Student: One lysine on this target catches my eye, because the starting binder seems to touch it from several places at once. The target is an archaeal hydrogenase formation chaperone of the HypC/HybG/HupF family, and the binder is a nanobody.
Target sequence: MCLAIPGKIVEIEGEKAVVDYGSEKREARLLNPEIKKGDYVVVQNKLILQAVPEKEAMESIKLWREALANED
Starting nanobody sequence: QVQLQESGGGLVQAGGSLRLSCAASGRTDILKAMGWFRQAPGKEREFVAAVDLILLSTYYADSVKGRFTISRDNAKNTVFLQMNSLKPEDTAVYYCAGEAGGYVLDSPKDANYWGKGTQVTVSS

Predicted structure:
Amino acid sequence: MCLAIPGKIVEIEGEKAVVDYGSEKREARLLNPEIKKGDYVVVQNKLILQAVPEKEAMESIKLWREALANED
Amino acid sequence: QVQLQESGGGLVQAGGSLRLSCAASGRTDILKAMGWFRQAPGKEREFVAAVDLILLSTYYADSVKGRFTISRDNAKNTVFLQMNSLKPEDTAVYYCAGEAGGYVLDSPKDANYWGKGTQVTVSS
Repeated sequence: MCLAIPGKIVEIEGEKAVVDYGSEKREARLLNPEIKKGDYVVVQNKLILQAVPEKEAMESIKLWREALANED
Repeated sequence: QVQLQESGGGLVQAGGSLRLSCAASGRTDILKAMGWFRQAPGKEREFVAAVDLILLSTYYADSVKGRFTISRDNAKNTVFLQMNSLKPEDTAVYYCAGEAGGYVLDSPKDANYWGKGTQVTVSS
């Protein structure tokens, strides 16, 4: 899948957030004050663009993990 | 409903190791994270470690990093806490916790389900 995989915000300090993708965590800039710890987000160019509904994010993450697990 | 059952607690000398287990039963498909908290006498229950069941990532309190490891059974109904290099200050009742709300399970308020707890006592 070439689309951005959503990640979960696990830490926020000021305008910086740590976004967890499972296998790695990446720092990104958070400018939208309505986005909170625990939200799933789409990041582009190290900028958090928007929150993704939890159900949609979980489905995408599970599908992506299944694709990687079958990577032989 | 989800039921959580801890096991593996006990008495151990400082520097020793213990492995705690937590078996989840019931509606385990609703769980999004599982983890461990602990409560020493006269203190508030505090976060120890958790695993996100969707992302499969792990989190640890600073006080236990490098000494404790959280892991899962492949069946996904059981989590473990391997506790190495134990110190007297690790003495507490250890509680298994489950989270179903989609938050980050790093505070007692985030847990939706609790086990009954298992005592860990580390003697000097």
Which lysine is it, and what surrounds it?

Tutor: It is target Lys8, on a strand. Binder Asp52 forms a salt bridge with it, Leu55 packs against it, and the backbones of Gly102 and Tyr103 hydrogen-bond to it. Nearby, binder Lys32 pairs with target Glu54, and binder Asp106 with target Lys37. Binder Ile54, Leu55 and Leu56 cover a greasier patch around target Met58, Ile61 and Arg65. Numbering simply runs along each chain. Everything here, structures and outcomes alike, is computed; no assay stands behind it.

Student: The first variant carries S57Y in CDR2 and V104Y in CDR3. How does it fare?

Tutor: It is predicted to be very harmful, so the start stays the best design so far. Ser57 hydrogen-bonds to target Asp20 and sits against Gly22; Val104 packs on target Val10 and Lys37. With both tyrosines, the model finds no reliable placement, so there are no new contacts to compare. Tyrosine's bulk may be too much at one site or both.

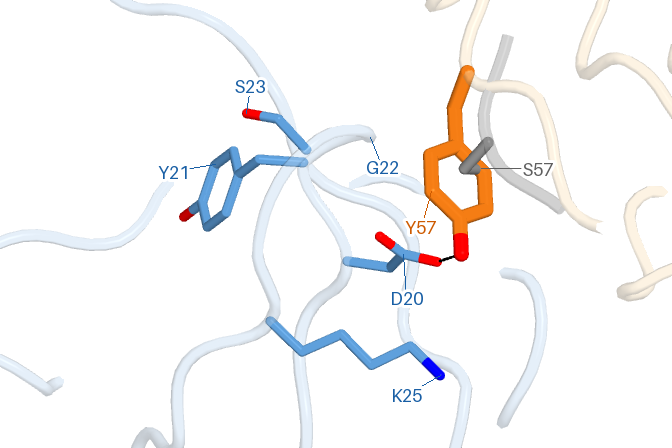
Close-up of S57Y, with the old side chain gray, the new one orange, and target residues including Asp20, Gly22 and Lys25 blue. Throughout, dashed lines are the polar contacts of just the one model drawn; the text counts only contacts that most of the models share.

Student: Next come L55A in CDR2 and D106N in CDR3, on the same starting design.

Tutor: This variant is far inferior by the score and is dropped. Leu55 packs on target Lys8, Asp20 and Ile61, while Asp106 holds its salt bridge with Lys37. Alanine is much smaller and asparagine has no charge, so both contacts probably weaken, but the modelled pose is too uncertain to show which matters more.

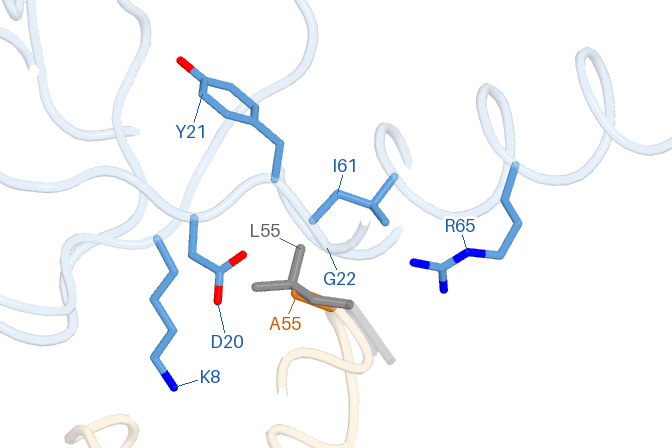
Close-up of L55A near target Lys8, Asp20, Ile61 and Arg65.

Student: What about K32N in CDR1 with V104P in CDR3?

Tutor: The predicted effect is strongly negative, and the start remains the best. Lys32 pairs with target Glu54 and packs on Met58. Neutral asparagine cannot keep that salt bridge, which may contribute. Val104's replacement could matter as well, and without a dependable pose the two can't be separated.

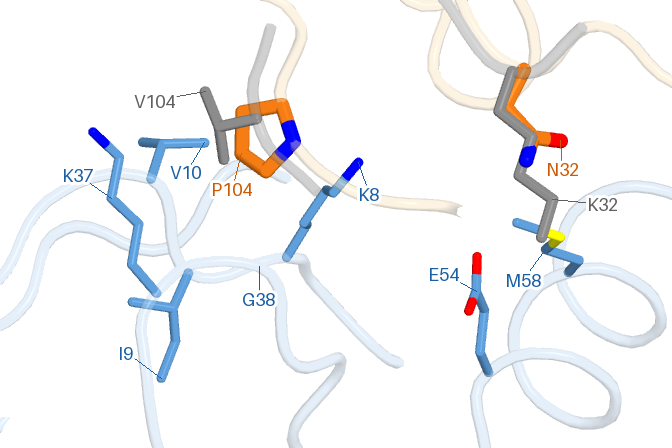
Close-up of V104P and K32N, with target Val10, Lys37, Glu54 and Met58 among the residues drawn.

Student: Then I54P in CDR2 and V104I in CDR3?

Tutor: It comes out far behind in the prediction, so nothing is carried forward. Ile54 packs on target Met58, and its backbone hydrogen-bonds to Arg65. Proline restricts the backbone, a likely source of trouble there. V104I is a mild swap, from one greasy side chain to a slightly larger one, but its own effect stays hidden.

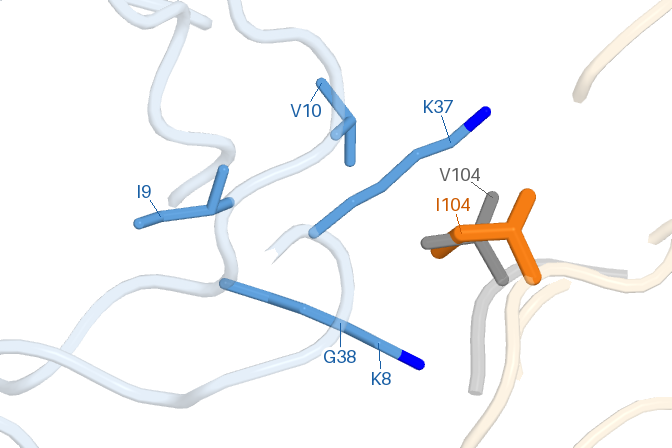
Close-up of V104I beside target Lys8, Val10 and Lys37.

Student: The next variant pairs L55M in CDR2 with G101N in CDR3.

Tutor: It is predicted to be helpful, and it becomes the best design so far. Met55 keeps Leu55's packing on target Lys8, Asp20 and Ile61 and its backbone hydrogen bond to Arg65, and it also reaches Tyr21 and Tyr40. Methionine's long, flexible side chain may suit this mixed surface. Residue 101 lies only at the edge of target Glu54 before and after, though its share of the gain is untested.

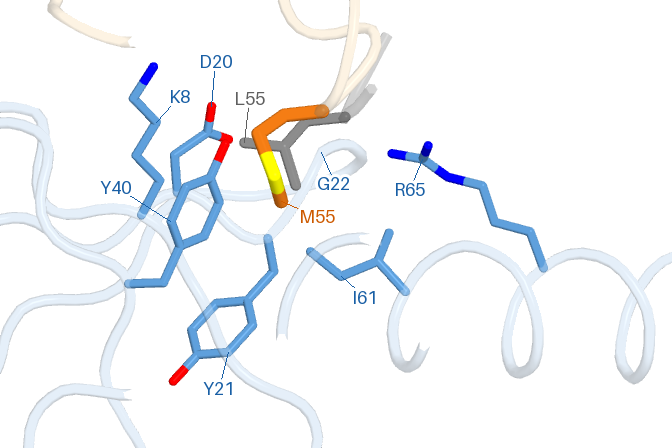
Close-up of L55M among target Lys8, Asp20, Tyr21, Tyr40 and Ile61.

Student: On top of that, T58S in CDR2 and Y103N in CDR3?

Tutor: This one is superior by the score, and both replacements are kept. The contacts don't explain why. Ser58 retains the backbone hydrogen bond to target Lys25 that Thr58 makes, while Asn103 loses Tyr103's backbone hydrogen bond to Lys8 and is left with only a marginal contact.

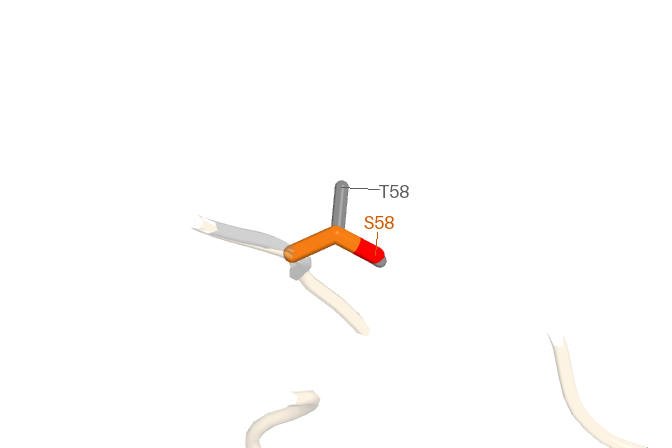
Close-up of T58S, with no target residue close enough to be drawn.

Student: Now I54P returns, this time with V104Y.

Tutor: The variant is predicted to be very harmful, and the best design so far is unchanged. Ile54's packing on target Met58 and Val104's on Val10 and Lys37 are both put at risk, and again no trustworthy pose emerges. Proline's restricted backbone and tyrosine's bulk are each plausible causes.

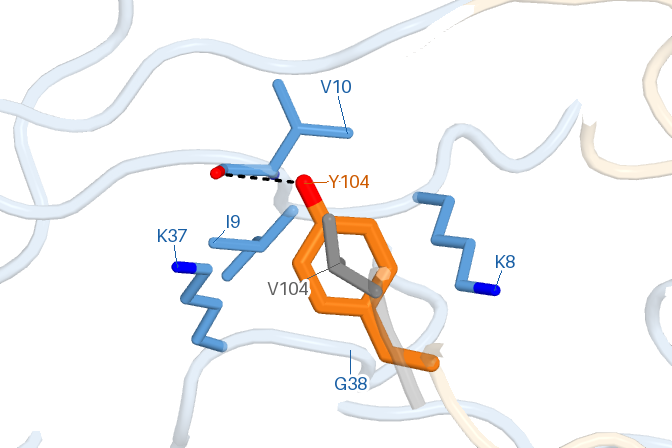
Close-up of V104Y near target Lys8, Val10 and Lys37.

Student: What do G102N and D106M, both in CDR3, do?

Tutor: They come out behind in the prediction, plainly but not drastically, and are set aside. Asn102 trades Gly102's backbone hydrogen bond to target Lys8 for a hydrogen bond and packing at Glu54, and Asn103's backbone now bonds to Lys8. Against that, Met106 has no lasting contact, where Asp106 had a salt bridge with Lys37. Uncharged methionine can't replace that pairing, which probably costs something. Ser58 also loses its bond to Lys25.

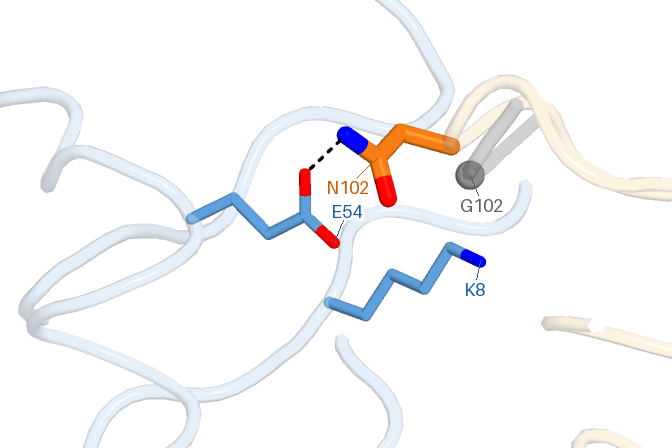
Close-up of G102N beside target Lys8 and Glu54.

Student: And M55V with L56D, neighbors in CDR2?

Tutor: The predicted effect is strongly negative, so Met55 and Leu56 stay. Met55 spans target Lys8, Asp20, Tyr21 and Ile61; Leu56 packs on Arg65. Valine is shorter than methionine and may cover less. Aspartate could in principle attract Arg65, but no confident placement shows it doing so.

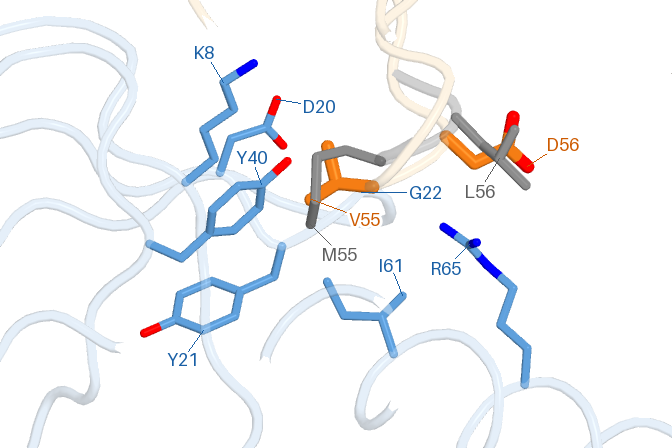
Close-up of M55V and L56D, with target Lys8, Asp20, Ile61 and Arg65 among the residues drawn.

Student: Next, G102Q and N103Q together in CDR3.

Tutor: This variant is predicted to be helpful and becomes the best design so far. Where Gly102 offers only a backbone bond to target Lys8, Gln102's side chain hydrogen-bonds to the backbone of Gly38 and to Asp39, and packs on Gly38 and Tyr40. Gln103's backbone bonds to Lys8, and Ile54 now touches Tyr40. Glutamine's longer polar side chain is a reasonable explanation, though the pair is judged together. Ser58's bond to Lys25 disappears.

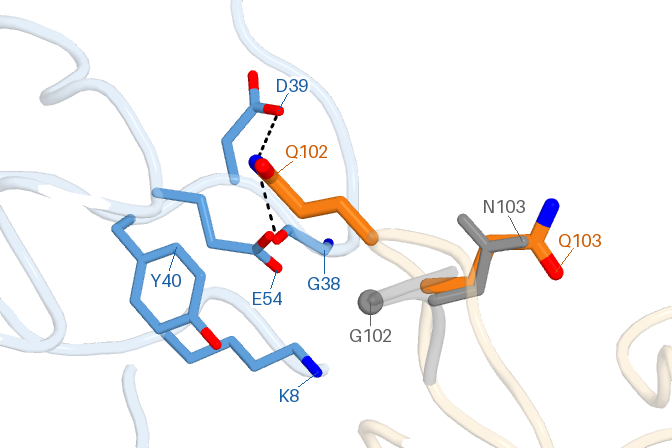
Close-up of G102Q and N103Q near target Lys8, Gly38, Asp39 and Tyr40.

Student: How about I54Y and L56I in CDR2?

Tutor: It is far inferior by the score and isn't kept. Tyr54 still packs on target Met58 and keeps the backbone bond to Arg65, but loses Tyr40. Ile56 makes only slight contact with Arg65, where Leu56 packs firmly. That lost packing may explain part of the drop.

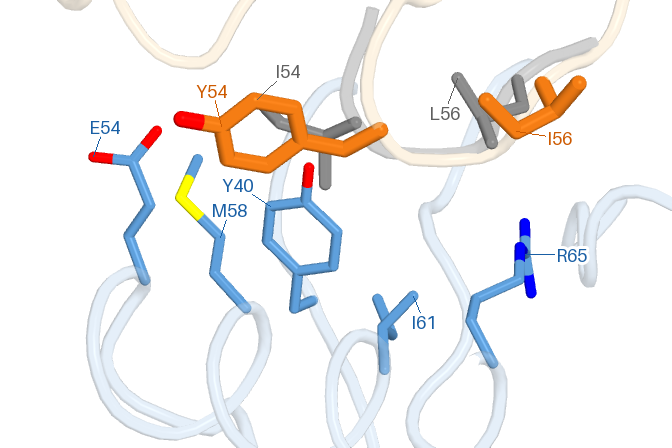
Close-up of I54Y and L56I around target Tyr40, Met58 and Arg65.

Student: And I54W with M55T, also in CDR2?

Tutor: The variant comes out far behind in the prediction, leaving the best design so far in place. Ile54 packs on target Tyr40 and Met58, and Met55 on Lys8, Asp20, Tyr21, Tyr40 and Ile61. Tryptophan is much bulkier, and threonine smaller and more polar, so either could upset this patch; the model offers no firm pose to decide.

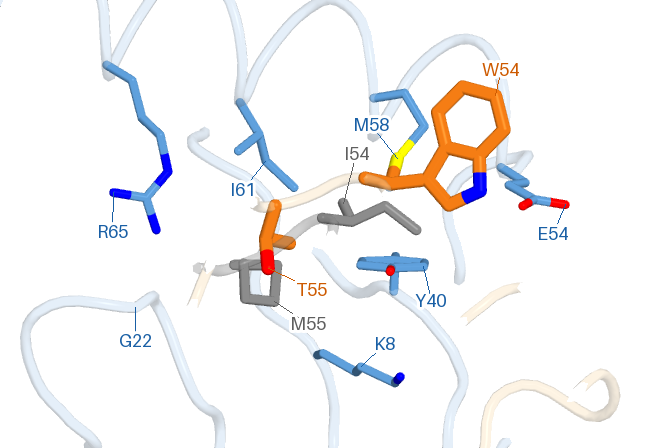
Close-up of M55T and I54W, with target Lys8, Tyr40, Met58 and Ile61 among the residues drawn.

Student: I54Y comes back, now with D106Y in CDR3.

Tutor: It is predicted to be very harmful and is discarded. Asp106's salt bridge with target Lys37 needs a negative charge, which tyrosine lacks, so that loss is a likely factor. Tyr54 also sits in a variant that fares badly without any change at 106. Here the pose is unresolved.

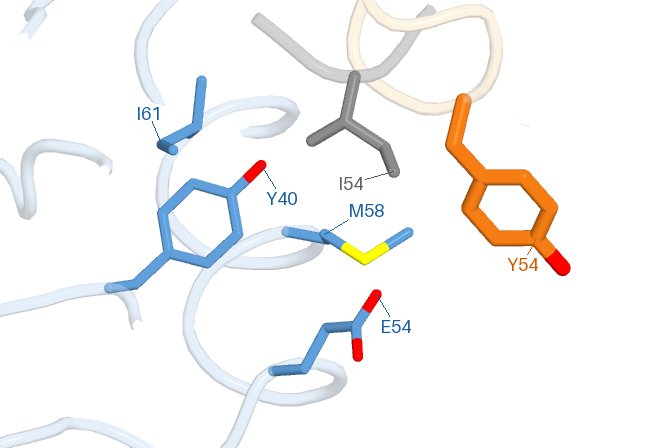
Close-up of I54Y beside target Tyr40, Glu54, Met58 and Ile61.

Student: What happens with D52Q and L56F in CDR2?

Tutor: The predicted effect is negative, and large, so neither is adopted. Asp52 forms a salt bridge with target Lys8, although it also lies near like-charged Asp20. Neutral glutamine gives up the salt bridge, a probable cost. Phe56 replaces the leucine on Arg65, but its contribution can't be read without a settled pose.

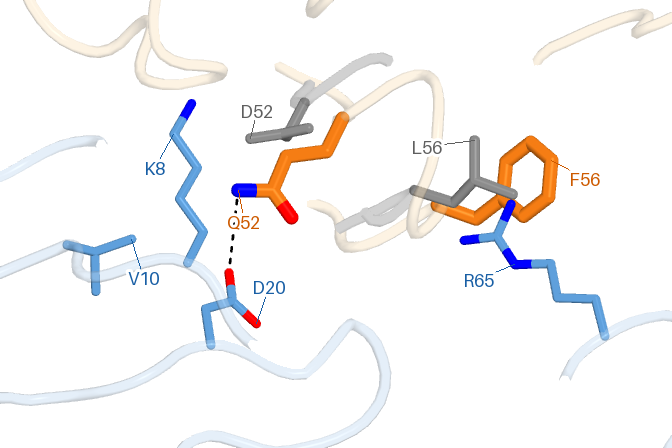
Close-up of D52Q and L56F near target Lys8, Asp20 and Arg65.

Student: Now I54L in CDR2 with D106E in CDR3.

Tutor: This one is predicted to be harmless: it scores about the same, and the best design so far stands. Leu54 keeps Ile54's contacts with target Tyr40, Met58 and Arg65 and adds Ile61. Glu106 keeps the salt bridge with Lys37. Both swaps preserve the character of the side chain, which fits the small effect.

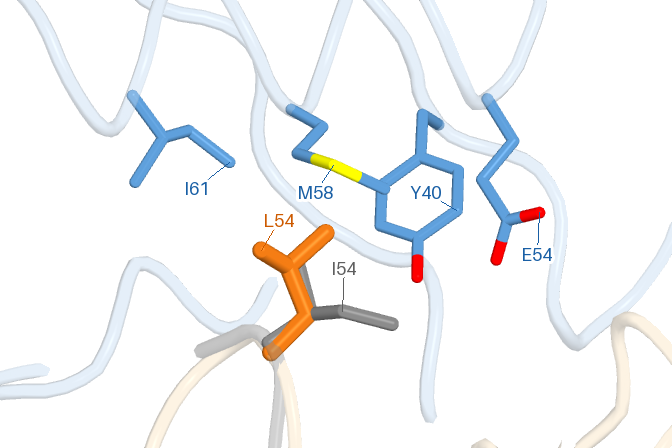
Close-up of I54L beside target Tyr40, Met58 and Ile61.

Student: I54L again, this time with Y59L in CDR2?

Tutor: It is superior by the score and becomes the best design so far. Tyr59 has no steady contact, whereas Leu59 packs on target Val10 and Lys25. A greasy side chain suits Val10, so Y59L may well matter, especially as I54L is also present in the neutral variant; still, neither is tested alone. Leu54 now packs on Glu54 and Met58 instead of Tyr40. Ser58 regains its bond to Lys25, while Gln102 loses its bond to Asp39.

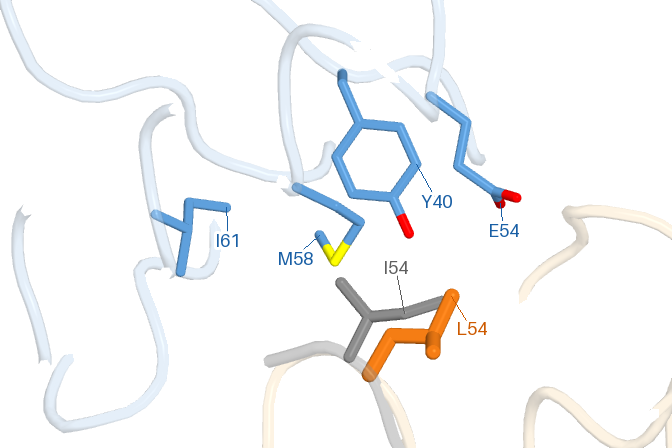
Close-up of I54L near target Tyr40, Glu54, Met58 and Ile61.

Student: From there, D52T and L54I in CDR2?

Tutor: The variant is predicted to be very harmful, so Asp52 and Leu54 remain. Threonine, being neutral, cannot keep Asp52's salt bridge with target Lys8. That is the likelier problem, since isoleucine at 54 is present in earlier best designs, but no clear pose confirms it.

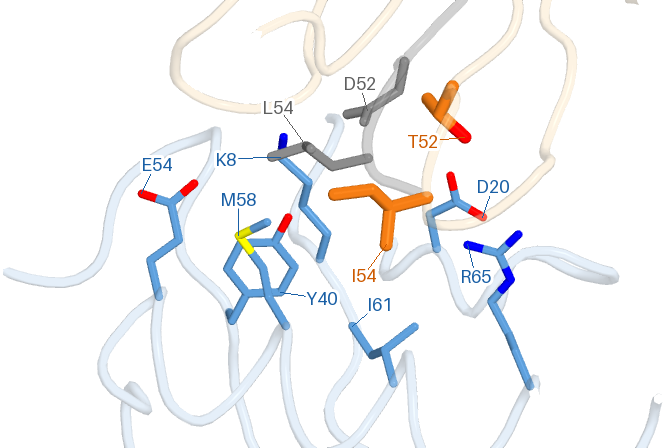
Close-up of L54I and D52T, with target Lys8, Asp20, Glu54 and Met58 among the residues drawn.

Student: And M55L with L56F in CDR2?

Tutor: It comes out far behind in the prediction and is not kept. Leu55 holds on to target Lys8, Asp20 and the backbone bond to Arg65, but loses Met55's packing on Tyr21, Tyr40 and Ile61, which may account for some of the drop. Phe56 still packs on Arg65. Leu54 gains Tyr40 and two like-charge approaches ease, yet neither rescues the score.

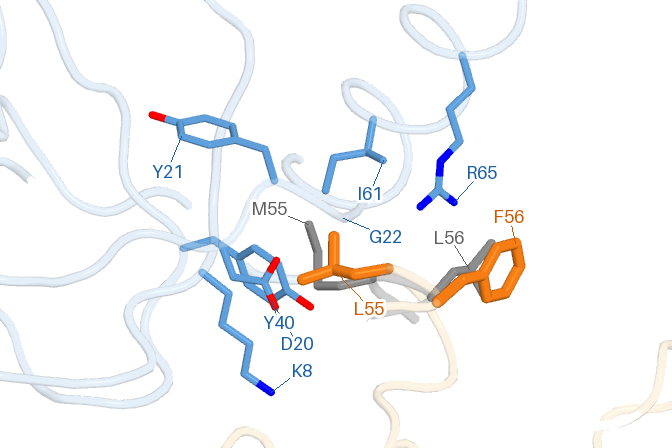
Close-up of M55L and L56F among target Tyr21, Tyr40, Ile61 and Arg65.

Student: So which design finishes best?

Tutor: The one with I54L and Y59L, which also carries L55M, T58S, G101N, G102Q and Y103Q. It is predicted to be far better than the start.
Final nanobody sequence: QVQLQESGGGLVQAGGSLRLSCAASGRTDILKAMGWFRQAPGKEREFVAAVDLLMLSSLYADSVKGRFTISRDNAKNTVFLQMNSLKPEDTAVYYCAGEANQQVLDSPKDANYWGKGTQVTVSS

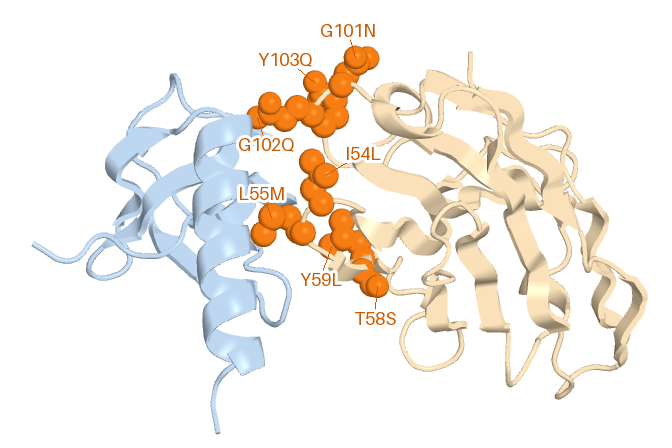
The whole final complex, with the target pale blue, the binder pale orange, and side chains that differ from the start shown as orange spheres.

Student: What, then, does this target want from a binder?

Tutor: The predictions favor negative charge at two binder positions: Asp52 facing target Lys8, and aspartate or glutamate at 106 facing Lys37. Every neutral replacement there sits in a losing variant. Lys32 appears to suit target Glu54, on thinner evidence. At 54, a medium-sized greasy side chain, leucine or isoleucine, is favored; proline, tyrosine and tryptophan are best avoided. At 55, methionine looks best for its broad reach, and at 56, leucine on Arg65. Leucine at 59 and glutamine at 102 add plausible contacts. Keeping Ser57 and Val104 is the cautious choice, though even V104I appears only beside a proline, so its own effect is unknown. Most replacements are tried in pairs, so these are leanings rather than proofs, and whether any of these designs really binds remains unknown.